Designing a minibinder against a CopG domain protein

An arginine stands out on one helix of the target, a ribbon-helix-helix CopG domain protein from the TACK group of archaea, carrying a positive charge beside a run of nonpolar side chains. All structures and binding effects described here come from prediction, not measurement.

Target sequence: MSEEKRDVTIRGLESEVYRSFSSLAKEMGKTVGELMNEAMKIYMRILHLPGELSKRIPASIGGIEELAVEDKDVKELGRPIIFKNIKKLTLRISRESLSNIIAIDGCEELVIPKDLPKLEVLSKCSGVKRISFSEDTS

Starting binder, 80 residues: NEEPTLDEEMEEVYEKILKRIDNSKSKEELKEVLVDAIVDFSKFEHKLGEKDYHKLFKMMFKLFRRLMRKLEEFEEEERQ

Folding the sequences together gives this model.
Amino acid sequence: MSEEKRDVTIRGLESEVYRSFSSLAKEMGKTVGELMNEAMKIYMRILHLPGELSKRIPASIGGIEELAVEDKDVKELGRPIIFKNIKKLTLRISRESLSNIIAIDGCEELVIPKDLPKLEVLSKCSGVKRISFSEDTS
Amino acid sequence: NEEPTLDEEMEEVYEKILKRIDNSKSKEELKEVLVDAIVDFSKFEHKLGEKDYHKLFKMMFKLFRRLMRKLEEFEEEERQ
Repeated sequence: MSEEKRDVTIRGLESEVYRSFSSLAKEMGKTVGELMNEAMKIYMRILHLPGELSKRIPASIGGIEELAVEDKDVKELGRPIIFKNIKKLTLRISRESLSNIIAIDGCEELVIPKDLPKLEVLSKCSGVKRISFSEDTS
Repeated sequence: NEEPTLDEEMEEVYEKILKRIDNSKSKEELKEVLVDAIVDFSKFEHKLGEKDYHKLFKMMFKLFRRLMRKLEEFEEEERQ
């Protein structure tokens, strides 16, 4: 099958991500363009998954200076959550909602209720500089 | 006596997902495997250093390619 191919210029790529992608293409004996076509097709299939399956895919939330999350926010989203690169993340949630949080990555300050199991929260954390507790100064 | 390293845990998840792909008997089962793979590998992303990112990316991409090929085979069979 003869297919139409386009030459494009893409700006703004993250250097480390592109370097890894290019290296993988070489390992597989493919051009970067060929591998990129495959990756785009995979991503489009994920976007078109049936609703029951698509809501199981984690939502990535980040790039925000400050965010407060309550139980109702977790319930309304209805998906597993990954928090990334939030300077101050305040969780006002129950243990039930905590089970929907997969990972907390790169937060400078994480504020949690005193009644959440600390070790369970810590098992989900990476790169967190400080953990505080609601009303922990009282 | 020895606890698995992060790399060993990733390898175990990779092999488990691979077996599930190969043993899947319907497109619906494959779609569930796809979602489970995304969830399972998402748990490793926050634990990785820079040098291990390439390995995770490679594992996920290889699994997704294999899964997509098998999914297409099932979809083609349904059109017969």

That arginine is target R45. The binder meets the site with its second and third helices. Every mutation is in the binder, and each variant is made from and compared with the current lead, initially the starting design.

Do K31V and F61R together tend to improve or spoil predicted binding? They spoil it badly, and no reliable bound structure emerges. In the lead, binder K31 touches target L49, while F61 nestles among target L24, M28, L35, E38, A39 and I42. Putting a charge in that mostly nonpolar pocket is a plausible cause, though the mutations are not separated.

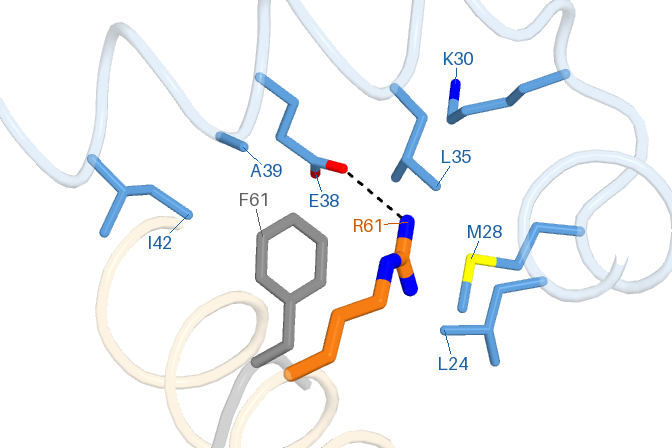
F61R near target L24, M28, L35 and I42, with the old side chain gray, the new one orange and target residues blue. Throughout, dashed lines are the polar contacts of just the one model drawn; the text follows the consensus of the predictions, so the two can differ.

How would F64M change modelled engagement with the target? It weakens it, so the lead stays. Binder F64, on helix 3, rests against target I42. A flexible methionine may support that contact less well than a rigid ring, but the variant's placement is too uncertain to tell.

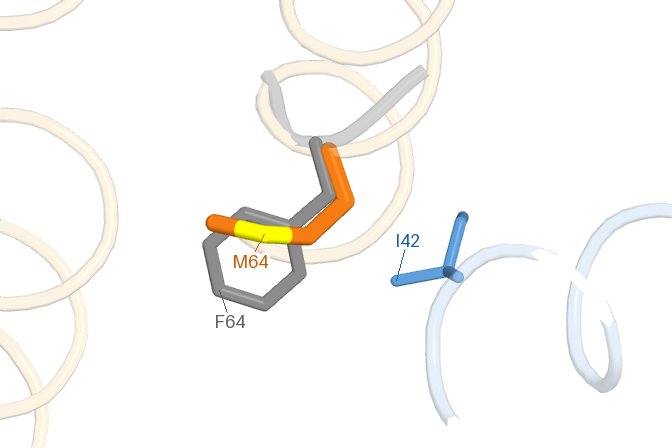
F64M beside target I42.

True or false: with R65I, the binder is predicted to bind less well than the current lead. False; it binds better in the model and becomes the lead. Binder R65 touched target M28 and formed a salt bridge with target E38, but also sat near the positive target K30. I65 simply leans on E38. Relief from repulsion may outweigh the lost bridge.

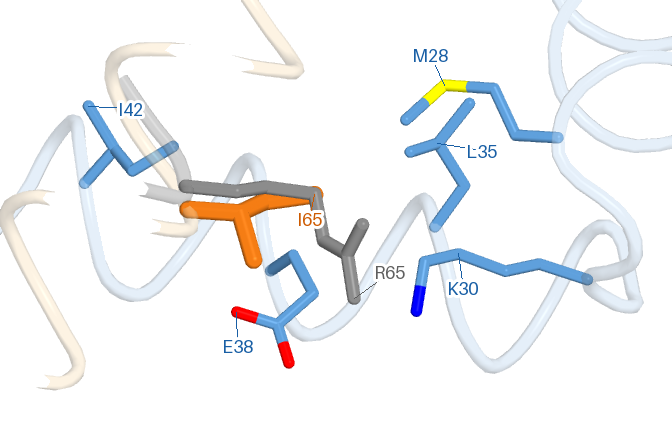
R65I near target M28, K30 and E38.

Does the D36A and K62R variant retain less predicted affinity than the current lead? Yes, and it is dropped. Binder D36, on helix 2, pairs with target R56, whereas alanine makes no lasting contact. Position 62 only grazes the target with either side chain, so the lost salt bridge is the likelier cause.

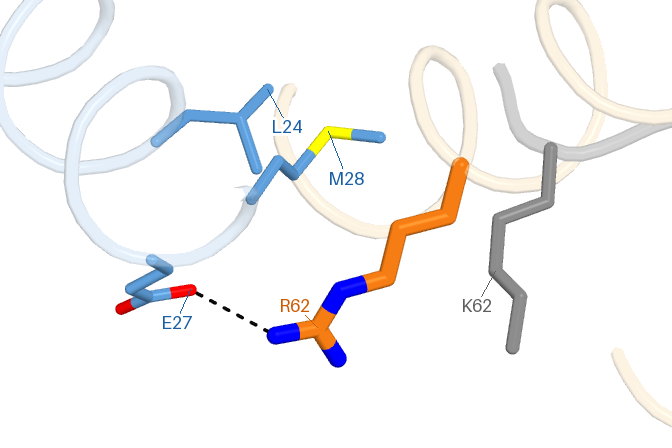
K62R near target L24, E27 and M28.

Is the K31E and S42M variant predicted to strengthen or weaken binding? It is predicted to strengthen it, and both mutations carry forward. Binder E31 keeps the contact with target L49 and adds a salt bridge to target R45. Further along helix 2, M42 settles against target P58 and I82, which serine hardly reached. Either the charge match or the added nonpolar contact could be responsible.

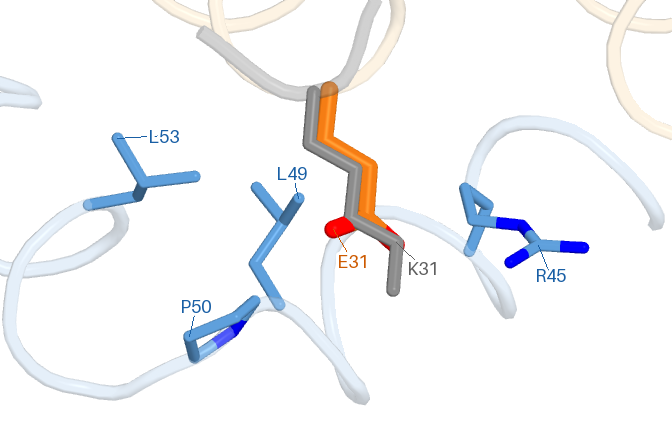
K31E near target R45 and L49.

F61I with F64V: keep or toss? Toss; predicted binding worsens sharply. Binder I61 still meets target L24 and M28 but loses target L35, A39 and I42, while V64 stays against I42. These smaller, branched side chains probably underfill the interface, and they also favor helices less.

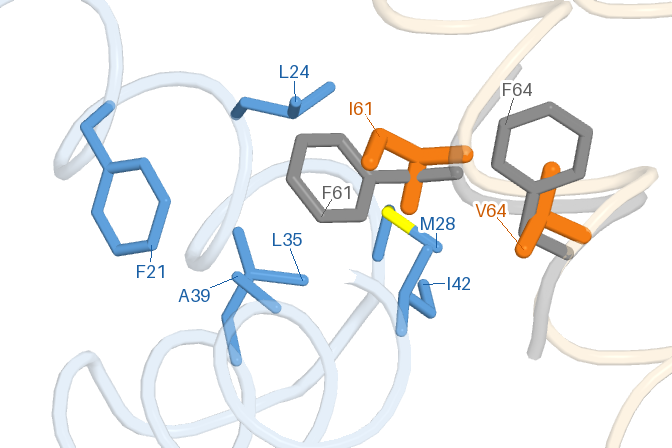
F61I and F64V near target L24, M28, L35, A39 and I42.

Do M42Q, F61Y and E72Q tend to improve or spoil modelled binding? They spoil it and are set aside. Binder Q42 keeps methionine's partners but is more polar. Y61 gains target E38 while losing target L24 and A39, and Q72 gives up a salt bridge with target K41. Any of these could contribute.

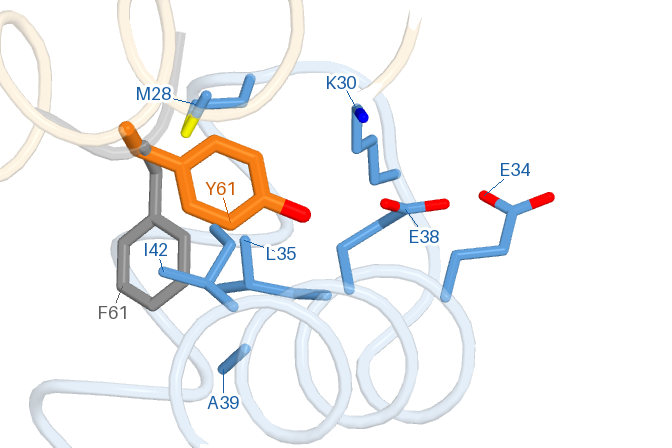
F61Y near target M28, L35, E38, A39 and I42.

How would H46Y change predicted engagement? It leaves it about the same, and histidine stays. Both rings lie against target A103 and D105. Tyrosine trades a hydrogen bond to D105 for contact with target S126, apparently an even exchange.

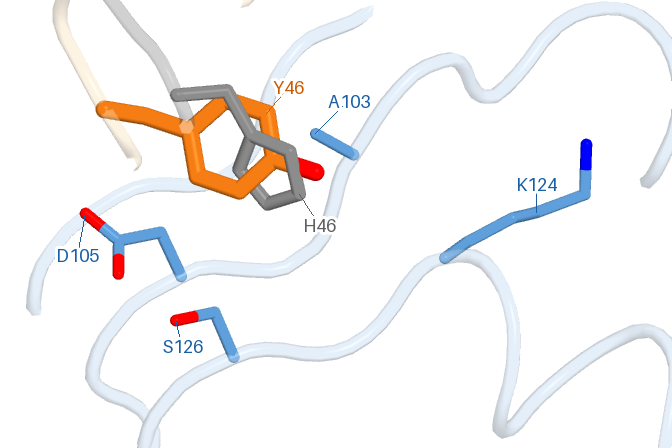
H46Y near target A103, D105 and S126.

True or false: with H46T and F57Y, modelled binding falls below that of the current lead. False; it improves, making this the new lead. Binder T46 loses the hydrogen bond to target D105 but adds contact with target I82 and a backbone hydrogen bond to target S126. Position 57 only brushes target L24 either way. A compact residue at 46 may fit better, though binder E32 also gains a salt bridge with target R56.

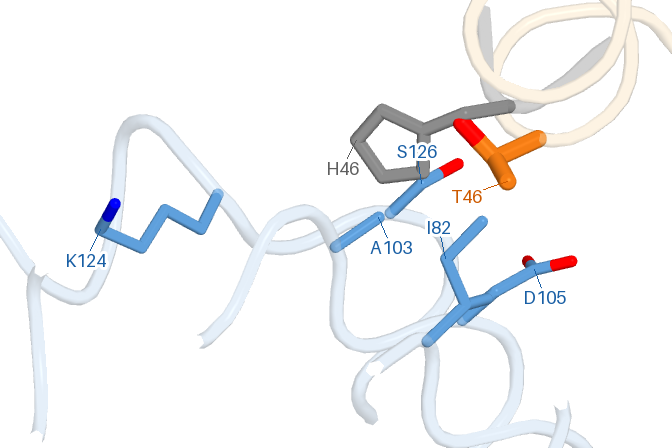
H46T near target I82, A103, D105 and S126.

Does the D36Y, H54W and E72Y variant retain less predicted affinity? Yes, so the lead stands. Binder Y36 loses the salt bridge with target R56, as does the unmutated E32. W54 lies against target S20 and L24 without histidine's hydrogen bond to target E27, and Y72 touches target K41 without pairing charges. The aromatic rings seem a poor trade for those polar links.

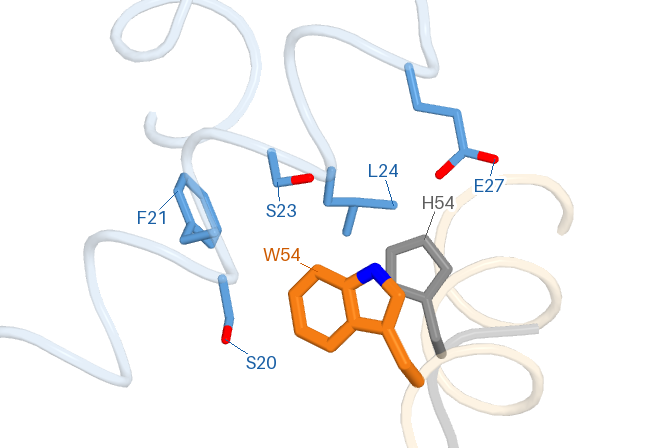
H54W near target S20, S23, L24 and E27.

Is the L34M, V39Y and F61M variant predicted to strengthen or weaken binding? It is predicted to strengthen it and takes over as lead. Binder M34 meets target R45 and I46, where leucine met target L49. Y39 spreads across target P58, P80 and I102, a patch valine scarcely reached. M61 loses target L24 but keeps M28, L35, A39 and I42. Tyrosine's wider coverage is an attractive explanation, but no mutation is isolated.

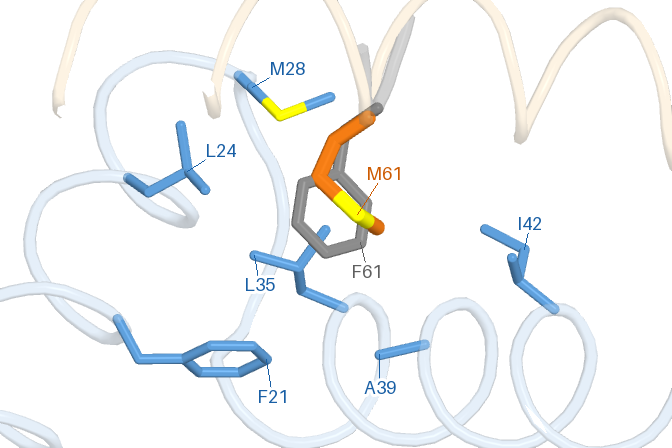
F61M near target L24, M28, L35, A39 and I42.

K27V with Y57L: keep or toss? Either; predicted binding is essentially unaffected, and the lead is retained. Binder V27 just skims target R45, where lysine had no stable contact. Position 57 holds no steady contact before or after, so little seems to be at stake.

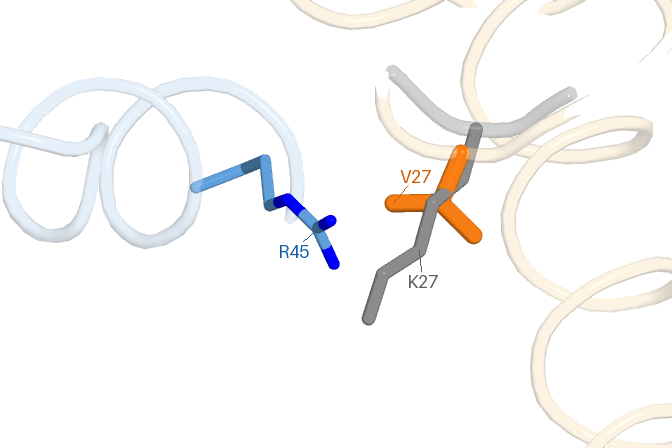
K27V beside target R45.

Do K43M and L71K tend to improve or spoil predicted binding? They spoil it and are discarded. Binder M43 makes fuller contact with target I102. However, K71 puts a positive charge beside target R45, where leucine lay against the side chain, and binder E31 loses its bridge to that arginine. Repulsion is a reasonable suspect.

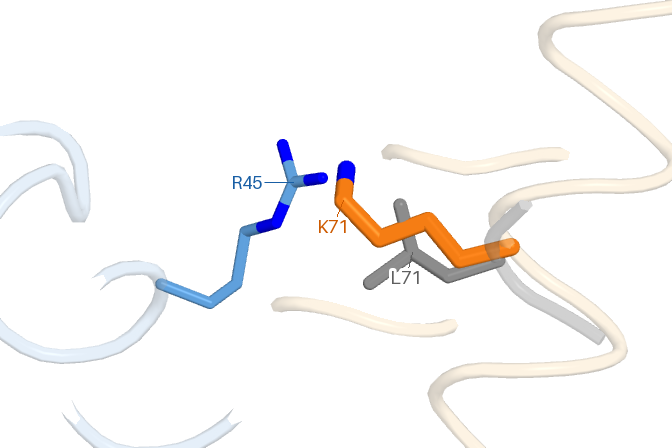
L71K beside target R45.

How would M10I and Y53K change modelled engagement? They leave it about level and are not adopted. Binder position 10, on helix 1, has no steady target contact with either residue. K53 brings a like charge near target K84, which tyrosine only brushed, so this edge may be forgiving.

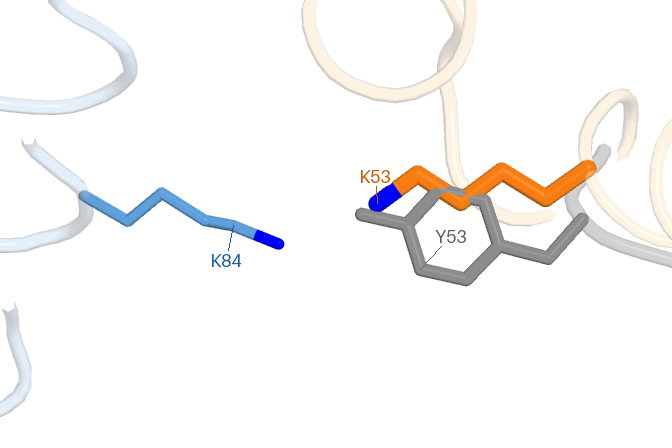
Y53K beside target K84.

True or false: with E31Q, Y39V and E72D, the binder is expected to bind less well. True, and the lead stays. Binder Q31 touches target L49 and P50 but loses the bridge to target R45. V39 keeps target P58 while giving up P80 and I102. D72 switches its salt bridge from target K41 to R45. The blame cannot be divided among them.

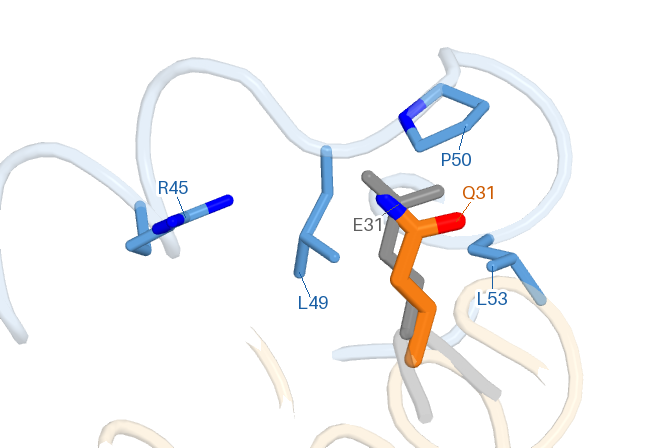
E31Q near target R45, L49 and P50.

Does the E28R and M59L variant retain less predicted affinity? No, about the same, so the lead is unchanged. Unlike glutamate, binder R28 reaches the target, pairing with E52 and touching L53. Binder E31 meanwhile loses its bridge to target R45, perhaps cancelling the gain. Position 59 has no lasting contact either way.

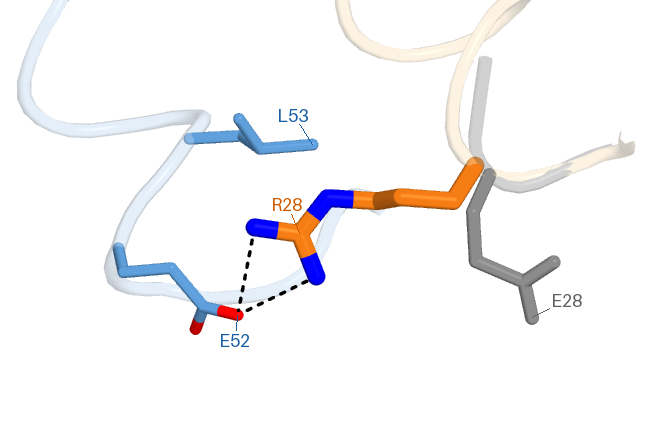
E28R near target E52 and L53.

Is the E32L and M68V variant predicted to strengthen or weaken binding? Neither, and it is not carried forward. Binder L32 loses the bridge to target R56 and only grazes target L53. V68 keeps target K41 and I42 but not R45, and E31 loses its bridge again. New contacts from binder M34 and V35 to target L49 may compensate.

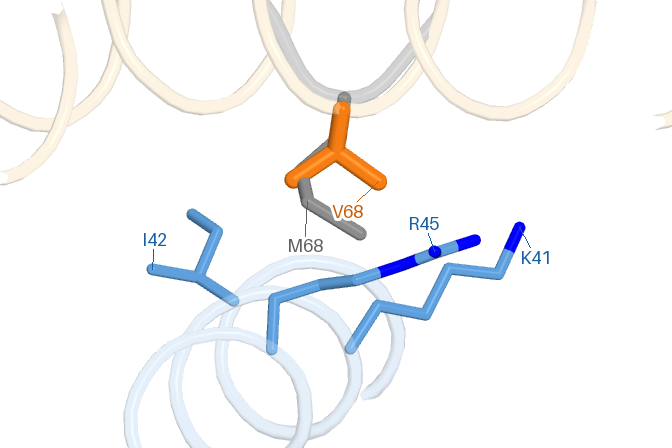
M68V near target K41, I42 and R45.

M61Y with L71D: keep or toss? Toss; predicted binding worsens. Binder Y61 hydrogen bonds to target K30 and E38 but leaves target A39 and I42, which methionine covered. D71 forms a salt bridge with target R45 as binder E75 loses its own. The new polar links may not repay the lost nonpolar contact.

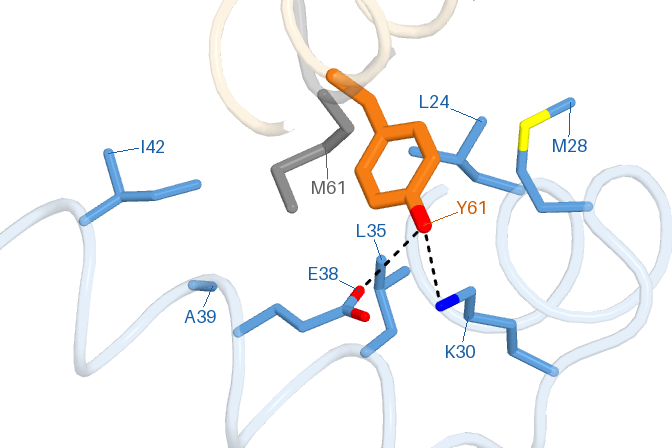
M61Y near target K30, E38, A39 and I42.

Do E31Y and I38N tend to improve or spoil modelled binding? They spoil it severely and are rejected. Binder Y31 touches target L49, P50 and L53 but gives up the bridge to target R45. I38 sat against target I46 and I57, which the polar asparagine hardly engages. Since that bridge has been lost elsewhere without net harm, I38N is the stronger suspect.

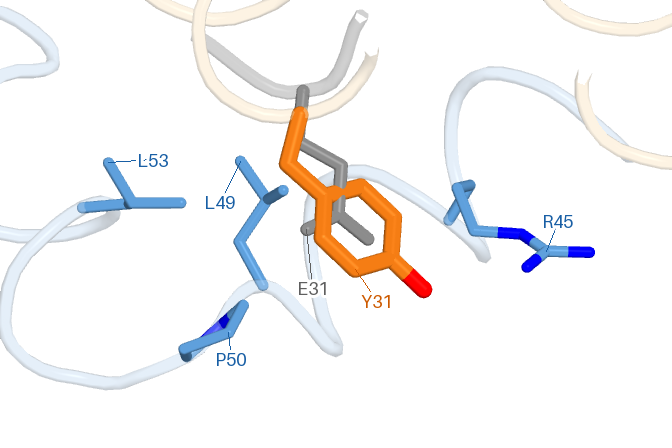
E31Y near target R45, L49, P50 and L53.

The best design overall carries K31E, L34M, V39Y, S42M, H46T, F57Y, F61M and R65I. It is predicted to bind far better than the start, with a confidently modelled interface.

Final binder: NEEPTLDEEMEEVYEKILKRIDNSKSKEELEEVMVDAIYDFMKFETKLGEKDYHKLYKMMMKLFIRLMRKLEEFEEEERQ

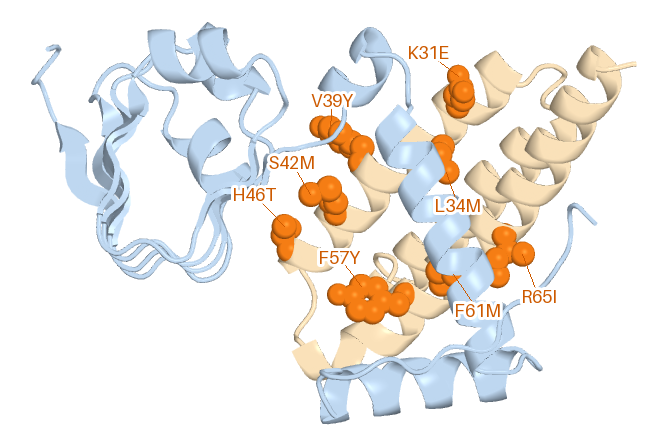
The final complex, with the target pale blue, the binder pale orange and side chains that differ from the start as orange spheres.

The predictions favor a nonpolar center. On binder helix 3, that means methionine or phenylalanine at 61 among target M28, L35, A39 and I42, phenylalanine at 64 against target I42, and isoleucine over arginine at 65. On helix 2, they favor M34 and I38 against target I46, Y39 and M42 around target P58, and a compact T46 by target I82 and A103.

Around that center, the favored designs match the target's charges: binder E31 and E75 with target R45, D36 with R56, E72 with K41, and H54 and K58 with E27. Binder positions 10, 27, 28, 32, 53, 57, 59 and 68 appear to tolerate the changes tried.

The predictions argue against arginine, isoleucine or tyrosine at binder position 61, smaller or more flexible residues at 64, a polar residue at 38, either charge at 71, and giving up the salt bridges at 36 and 72. Most of these preferences come from combined mutations, so those at 64 and 65, each tested alone, have the most direct support.